The target is a cohesin domain-containing protein from a Dehalococcoidia bacterium.

Target sequence: MEVKIHVNPNTQIVAGIQTFIDFDPAKITVSSVKNALDSPIGLELQSVADNNSGSLIFAVGTLGEPATQPFDMAVMNF

Starting minibinder sequence: SNNIIILKVRIMVYGGIKFTKKQKKELERLVKKAKKSKGKKRDKYYEKAMKLFDDIAKKQGKVYIIEIRYRGPINEMPNPPDIITFEV

Predicted complex (target, then binder):
């Protein structure tokens, strides 16, 4: 099952996002996490999933132009 | 897991960061090594890259934290993705 992470910068400038997700490992298993296709924030900086503890860390950044408009960050499969 | 999913989400947002050429090269090098590696070695290179990125951003005061709790159905229709929106 697929969940898309969308970011609305509103009035901010976004060069990176690090997400820490805690979930119930008895109910949910993370199968994959990827940077969203055509994301302006396309440098994957961290991707760690622990299905035993129910912990997911996913981070993306850019070394170029930061995002000022809404964008898709990640696609997560559970 | 089908009707209701509860996620505790903590987000660090990185604003407009100015990178030197040296910093860009090092970050690119670390990420490239992580992509070529597997297991704990891959995790170690990503951790180094993330730490460097974070350190640069913090020195420029370009980091802040958002906490949210996502509660919702992970869709009941054939294969549309659910969307979680972060408001910065």
């Amino acid at each position: 099952m697929e969940v898309k992470i969308h970011v609305n910068p509103n009035t901010q400038i976004v060069a990176g996002i690090q997400t820490f997700i805690d979930f119930d490992p008895a109910k949910i298993t993370v199968s994959s996490v990827k940077n969203a296709l055509d994301s302006p924030i396309g440098l994957e900086l961290q991707s760690v999933a622990d299905n035993n503890s129910g912990s997911l860390i996913f981070a993306v950044g850019t070394l170029g132009e930061p995002a000022t408009q809404p964008f898709d960050m990640a696609v997560m499969n559970f | 897991s089908n009707n209701i999913i509860i996620l505790k989400v903590r987000i660090m947002v990185y604003g407009g960061i100015k990178f030197t050429k040296k910093q860009k090269k090092e970050l690119e090098r670390l990420v490239k090594k992580a992509k070529k590696s597997k297991g704990k070695k891959r995790d170690k290179y990503y951790e180094k890259a993330m730490k460097l990125f974070d350190d640069i951003a913090k020195k420029q005061g370009k980091v802040y934290i958002i906490e949210i709790r996502y509660r919702g159905p992970i869709n009941e229709m054939p294969n549309p993705p659910d969307i979680i929106t972060f408001e910065v």

All structures and binding outcomes described here are computed predictions, and none has been tested by experiment.

The first variant, V9I+V31E, is predicted to bind about as well as the starting design, which remains the running best. Binder position 9, in the first strand, still meets target I21, and position 31, in the first helix, still meets target L43. The methylene groups of glutamate may stand in for valine there.

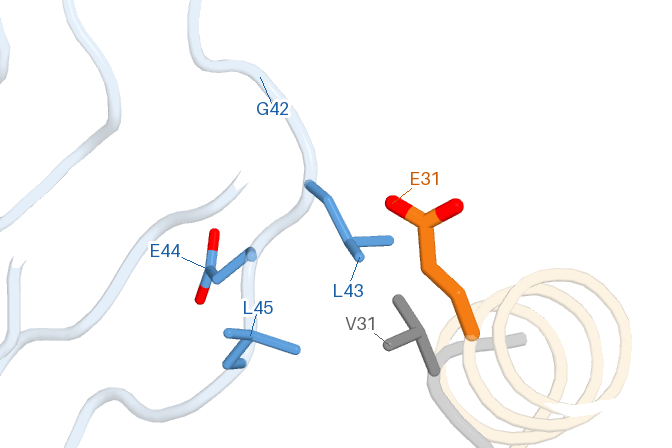
V31E beside target L43, E44 and L45, with the old side chain gray, the new one orange and the target blue. The close-ups each come from a single predicted structure, whose polar contacts are dashed; the text counts only contacts that most of the models share.

Introducing F53E+I74V lowers the predicted affinity. In the binder's second helix, F53 covers target G16, L45 and G61, a nonpolar patch that glutamate only grazes and where a charge is probably unwelcome. The shorter V74, in a binder loop, loses target V3, and the salt bridge from binder R42 to target E44 also disappears.

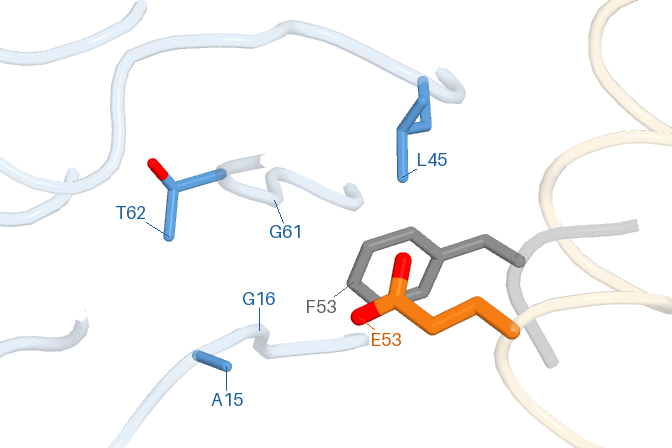
F53E with target A15, G16, L45 and G61.

The next variant carries F53G+Y64I, and the outcome is a large decline in predicted binding. The binder can no longer be placed reliably, so there are no new contacts to compare. Second-strand Y64 only skims target Q12 in the running best, making the loss of the F53 ring the likelier cause, although either substitution could disturb the fold.

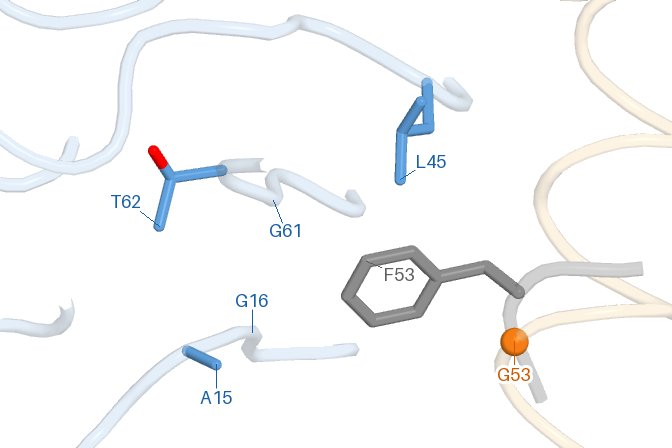
F53G with target A15, G16, L45 and G61.

For R10F+F86N, modelled association is disfavored relative to the running best. Binder position 10 keeps its backbone hydrogen bonding and packing with target F20. In the third strand, F86 lies against target I5 and pairs with the backbone of target H6 and N8, whereas N86 meets only target Q12 in a repositioned complex. Asparagine may be too small and polar to anchor this strand.

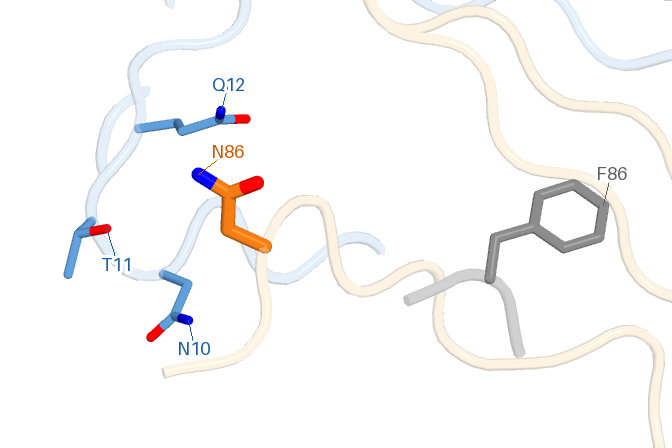
F86N near target N10, T11 and Q12, with the old binder overlaid on the new pose.

E28K+D82G is predicted to help binding and becomes the running best. Binder K28, in the first helix, touches target L63 as glutamate did. Loop residue G82 gives up the backbone pairing of D82 with target K4, and binder I83 now pairs with target N8. Binder E87 moves from target N8 to K4, suggesting that the third strand reverses direction along the target's edge. Glycine's flexibility may permit this, though neither substitution is tested alone.

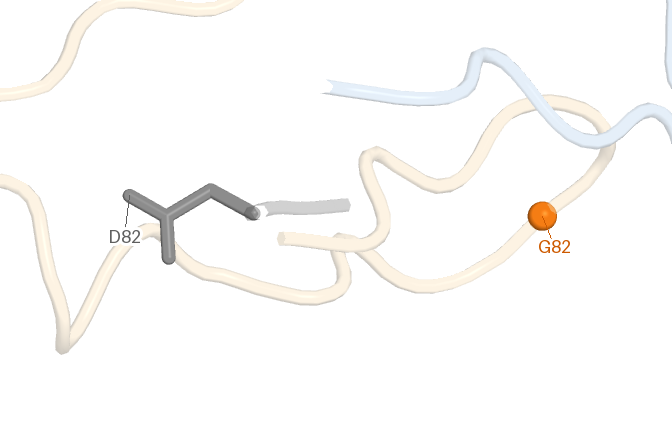
D82G with the old binder overlaid on the new pose and no target residue near enough to draw.

Introducing Y14K+F19H sharply reduces the predicted affinity. Binder Y14, in the first strand, pairs with the backbone of target A15 and G16, rests against target G16 and I17, and hydrogen bonds to target Q18. Lysine retains none of this, and the binder settles differently. Binder H19, in a loop, still reaches target L63 as phenylalanine did, so the missing tyrosine is the more plausible cause.

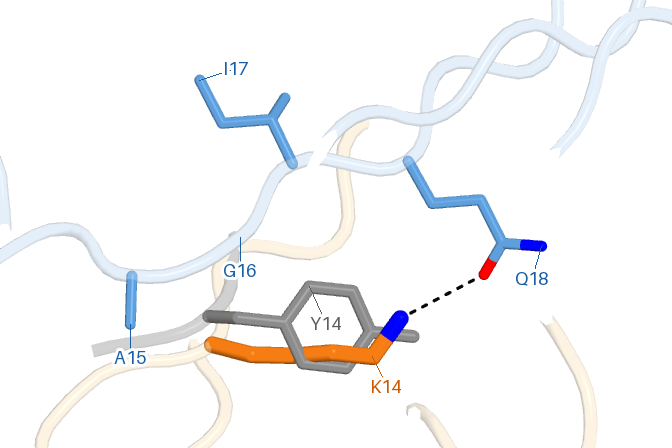
Y14K with target A15, G16, I17 and Q18.

With R10Y+E87G, the result is a decline in predicted binding. Binder Y10 preserves the contacts with target F20. Binder E87 pairs with the backbone of target K4 and lies against target H6, while glycine holds no lasting contact, and binder I83 loses target N8. Weaker strand pairing apparently outweighs any relief from removing a negative charge near target D72.

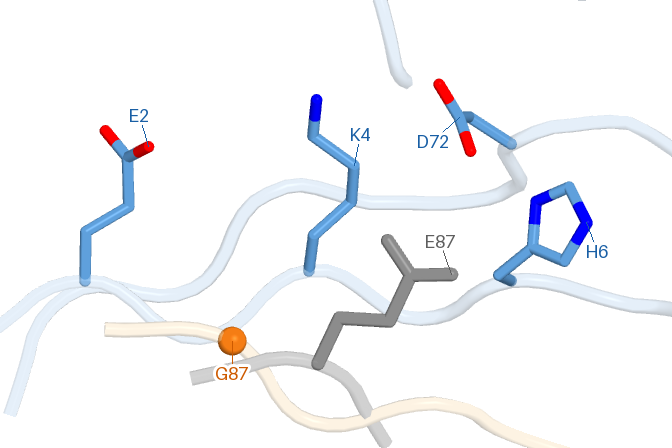
E87G with target E2, K4, H6 and D72.

For L7N+V31T, modelled association is favored, and this variant becomes the running best. Binder position 7, in the first strand, trades side-chain contact with target F23 for packing and backbone hydrogen bonding with target D22. Binder T31 keeps target L43 and adds L45. Near the binder's N terminus, I4 now reaches target M1 and F78, and I6 reaches target I21. Asparagine may help by letting this segment realign, though its effect cannot be separated from that of threonine.

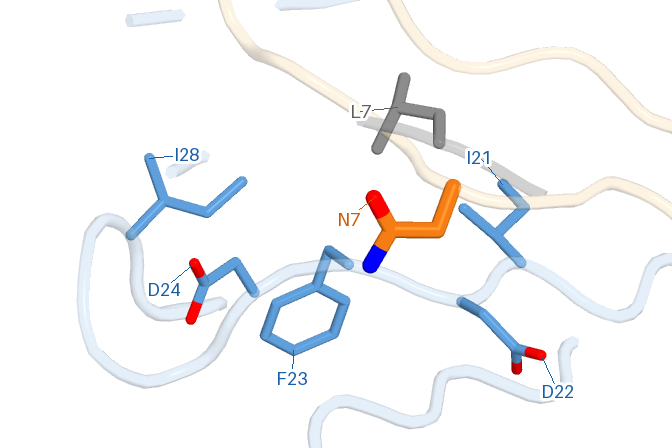
L7N with target I21, D22, F23 and D24.

N7L+T85W is expected to hurt binding. Binder L7 turns toward target I21 and F23 instead of pairing with D22, and the new contacts of binder I4 and I6 vanish as the complex rearranges. Binder W85 leans against target H6 but lacks the backbone pairing that T85 makes there, so both edge strands give up hydrogen bonds.

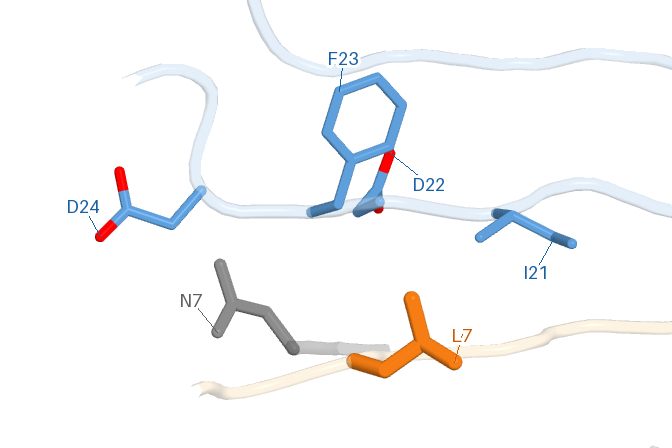
N7L with target I21, D22, F23 and D24.

Introducing I4L+L27Q decreases the predicted affinity. Binder L4 keeps target M1 but exchanges F78 for I28. In the first helix, Q27 still meets target L63 and adds L45, yet it places a polar amide against leucines, which is probably a poorer match. Binder I83 also loses its pairing with target N8.

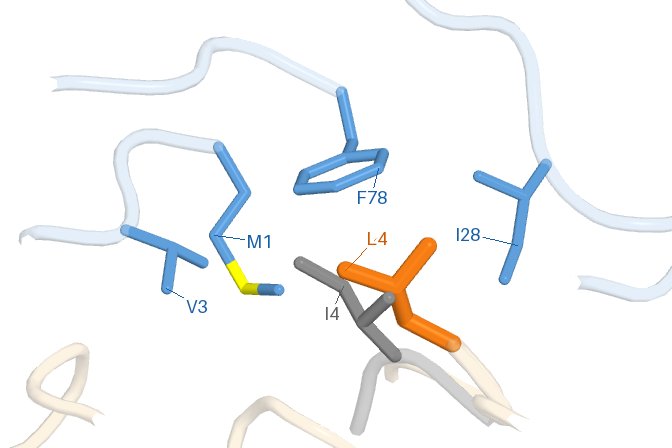
I4L with target M1, V3, I28 and F78.

The binder next receives G15L+I83T, and predicted binding declines. Leucine at loop position 15 brushes target Q12 through A15 without gaining a firm contact. Binder T83 sits by target K4 and H6, having left N8, and binder I84 loses target V7. The third strand seems to slip from its newer alignment.

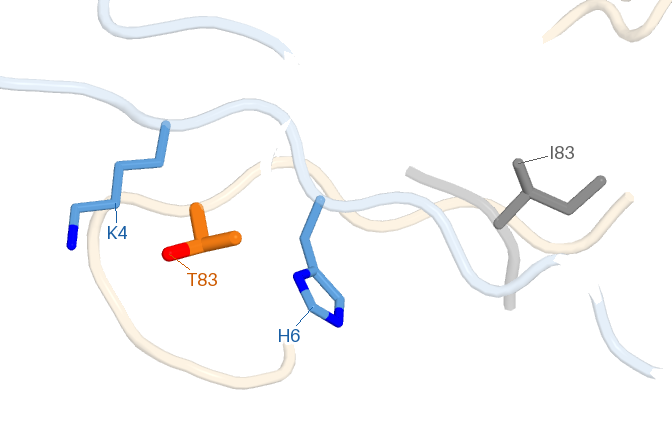
I83T beside target K4 and H6, with the old binder overlaid on the new pose.

For I6V+K28T, modelled association is on par with the running best, which is retained. Binder V6 still contacts target I21, T28 largely withdraws from target L63, and binder E87 gains a salt bridge to target K4. Lysine at position 28 therefore seems dispensable, hinting that D82G matters more in the earlier gain.

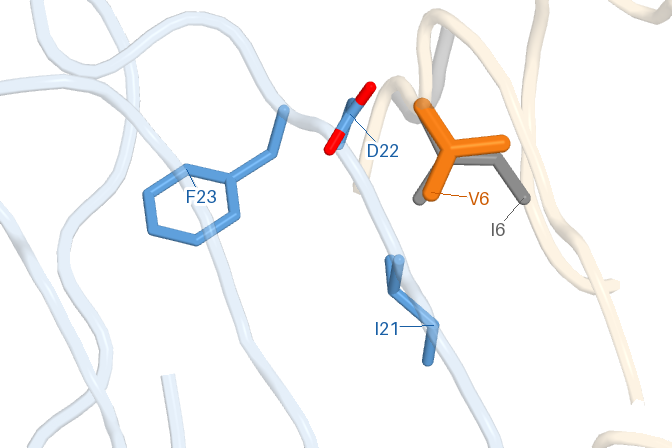
I6V with target I21, D22 and F23.

T31V+E87D appears to weaken binding in the model. Binder V31 keeps target L43 but loses L45. Binder D87 hydrogen bonds to target N8, far along the strand from K4, the partner of E87, and binder I83 again loses N8. Keeping the negative charge is evidently not enough to hold the strand's alignment in this variant.

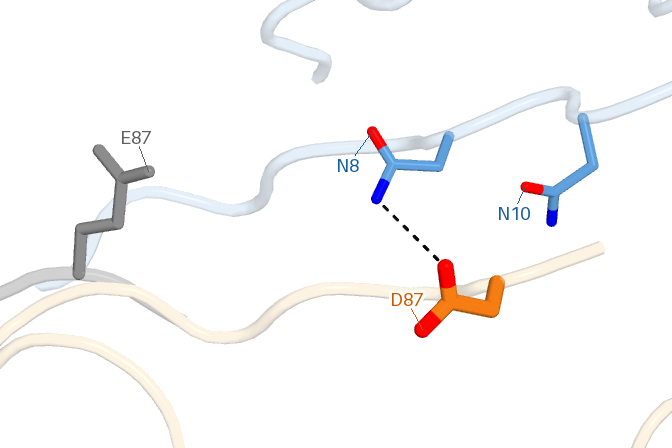
E87D near target N8 and N10, with the old binder overlaid on the new pose.

Introducing I83T+T85K reduces the predicted affinity. Both binder positions keep their backbone hydrogen bonds, to target N8 and H6 respectively, and nothing changes elsewhere. The contacts do not explain the decline.

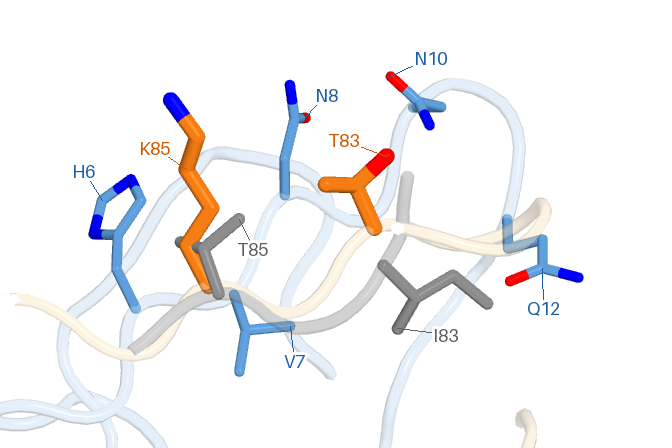
I83T+T85K with target H6, V7, N8 and N10.

The change N2Q+R10S gives a decline in predicted binding. Binder Q2, like asparagine, only skims target M1, and S10 retains the contacts with target F20. Binder V13 loses target I17 while binder M12 gains target F20, leaving no clear cause. Arginine may contribute something beyond its visible contacts, since phenylalanine, tyrosine and serine all accompany declines.

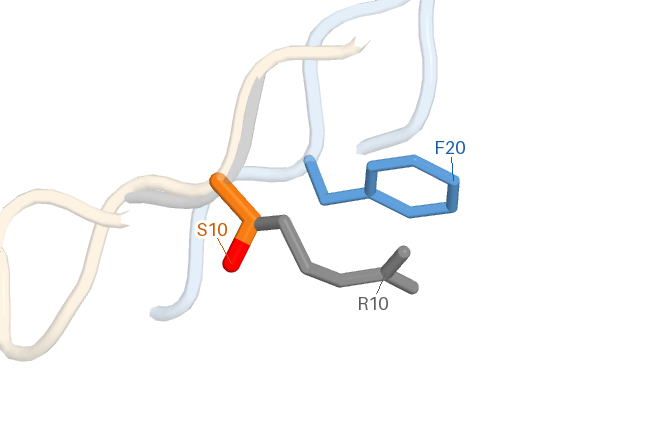
R10S beside target F20.

For N7A+I83L, modelled association is disfavored. Binder A7 keeps the backbone pairing with target D22 but lacks asparagine's side-chain contact. Binder L83 leaves target N8 and makes only marginal contact with H6. Either loss could contribute, and β-branching alone is unlikely to explain the role of I83, because the threonine variants also fare worse.

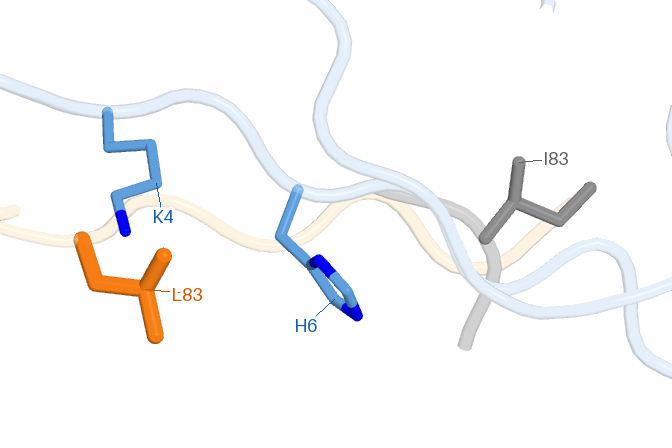
I83L near target K4 and H6, with the old binder overlaid on the new pose.

N7L+V13I is predicted to hurt binding. Binder I13, in the first strand, meets target I17 as valine does. Binder L7 again swaps target D22 for F23, and binder I4 and I6 again lose target M1, F78 and I21. The recurrence with a different second substitution supports a role for N7 in positioning the N-terminal segment.

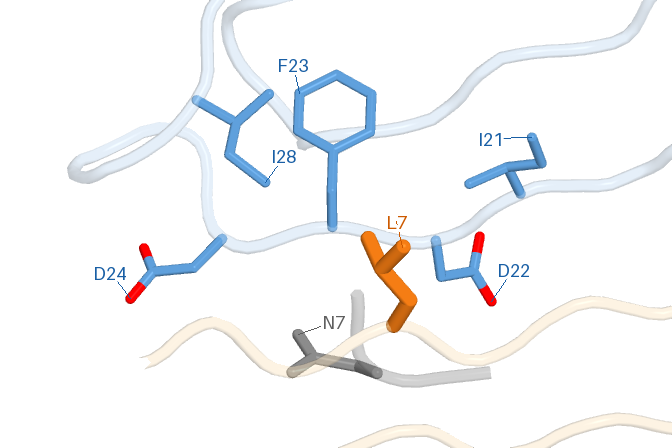
N7L with target I21, D22, F23 and I28.

Introducing I17Y+Y46H lowers the expected affinity. Binder loop residue I17 rests against target A15, whereas tyrosine finds no stable partner. In the second helix, H46 keeps the hydrogen bond to target E44 and the contacts with target L45 and Q46, but falls short of S47. The first strand also slides, with binder N7 pairing with target F20 instead of D22, so the cost may extend beyond the substituted sites.

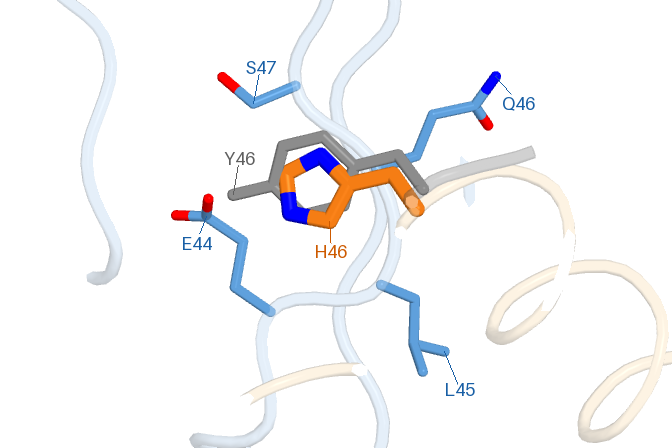
Y46H with target E44, L45, Q46 and S47.

With I11H+G82H, the outcome is a decline in predicted binding. Binder H11, in the first strand, gains a hydrogen bond and packing with target T19, which isoleucine hardly reaches. Binder H82 contacts target M1 and V3 and pairs with K4, as D82 originally did, while binder I83 loses target N8. The added contacts apparently fail to offset a return toward the original third-strand arrangement.

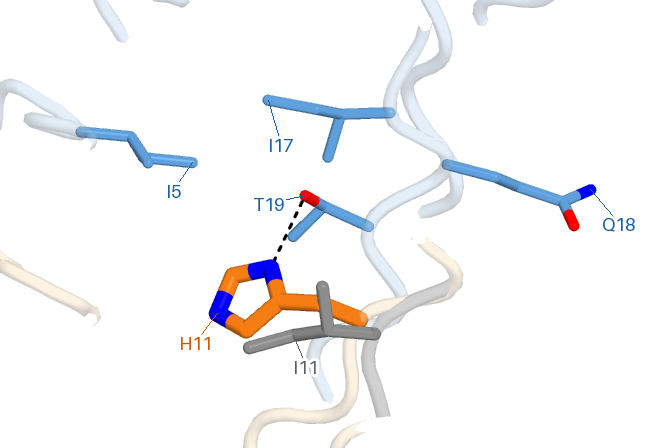
I11H with target I5, I17, Q18 and T19.

The best design overall carries L7N+E28K+V31T+D82G. It is predicted to bind far better than the starting design, with a confidently modelled interface.

Final sequence: SNNIIINKVRIMVYGGIKFTKKQKKELKRLTKKAKKSKGKKRDKYYEKAMKLFDDIAKKQGKVYIIEIRYRGPINEMPNPPGIITFEV

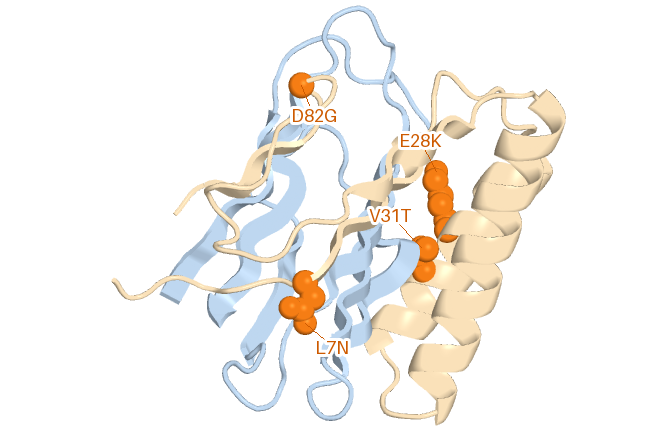
The final complex, with the target pale blue, the binder pale orange and the side chains that differ from the start shown as orange spheres.

The predictions favor a binder that pairs with two exposed target strands. Binder N7, K8, R10, M12 and Y14 follow the target backbone from D22 to A15, with asparagine preferred at position 7, arginine at 10 and tyrosine at 14. Binder I83, T85 and E87 pair with target N8, H6 and K4, an arrangement associated with glycine at position 82. Between them, hydrophobic binder I84 covers target I5, V7 and I17, and F86 covers target V3, I5, I21 and M76.

The models also favor nonpolar cover beside these strands: binder F53 over target G16, L45 and G61, M50 against target L45, and F19 and L27 around target L63. Binder Y46 combines a broad ring with a hydrogen bond to target E44, and I4 reaches target M1 and F78. Binder positions 6, 9 and 28 tolerate the modest changes tried.

Because substitutions come in pairs, individual preferences remain inferences. The predictions argue against removing the aromatic rings at binder positions 14, 53 and 86, restoring leucine at 7, or altering positions 82, 83, 85 and 87, where most changes accompany disrupted strand pairing.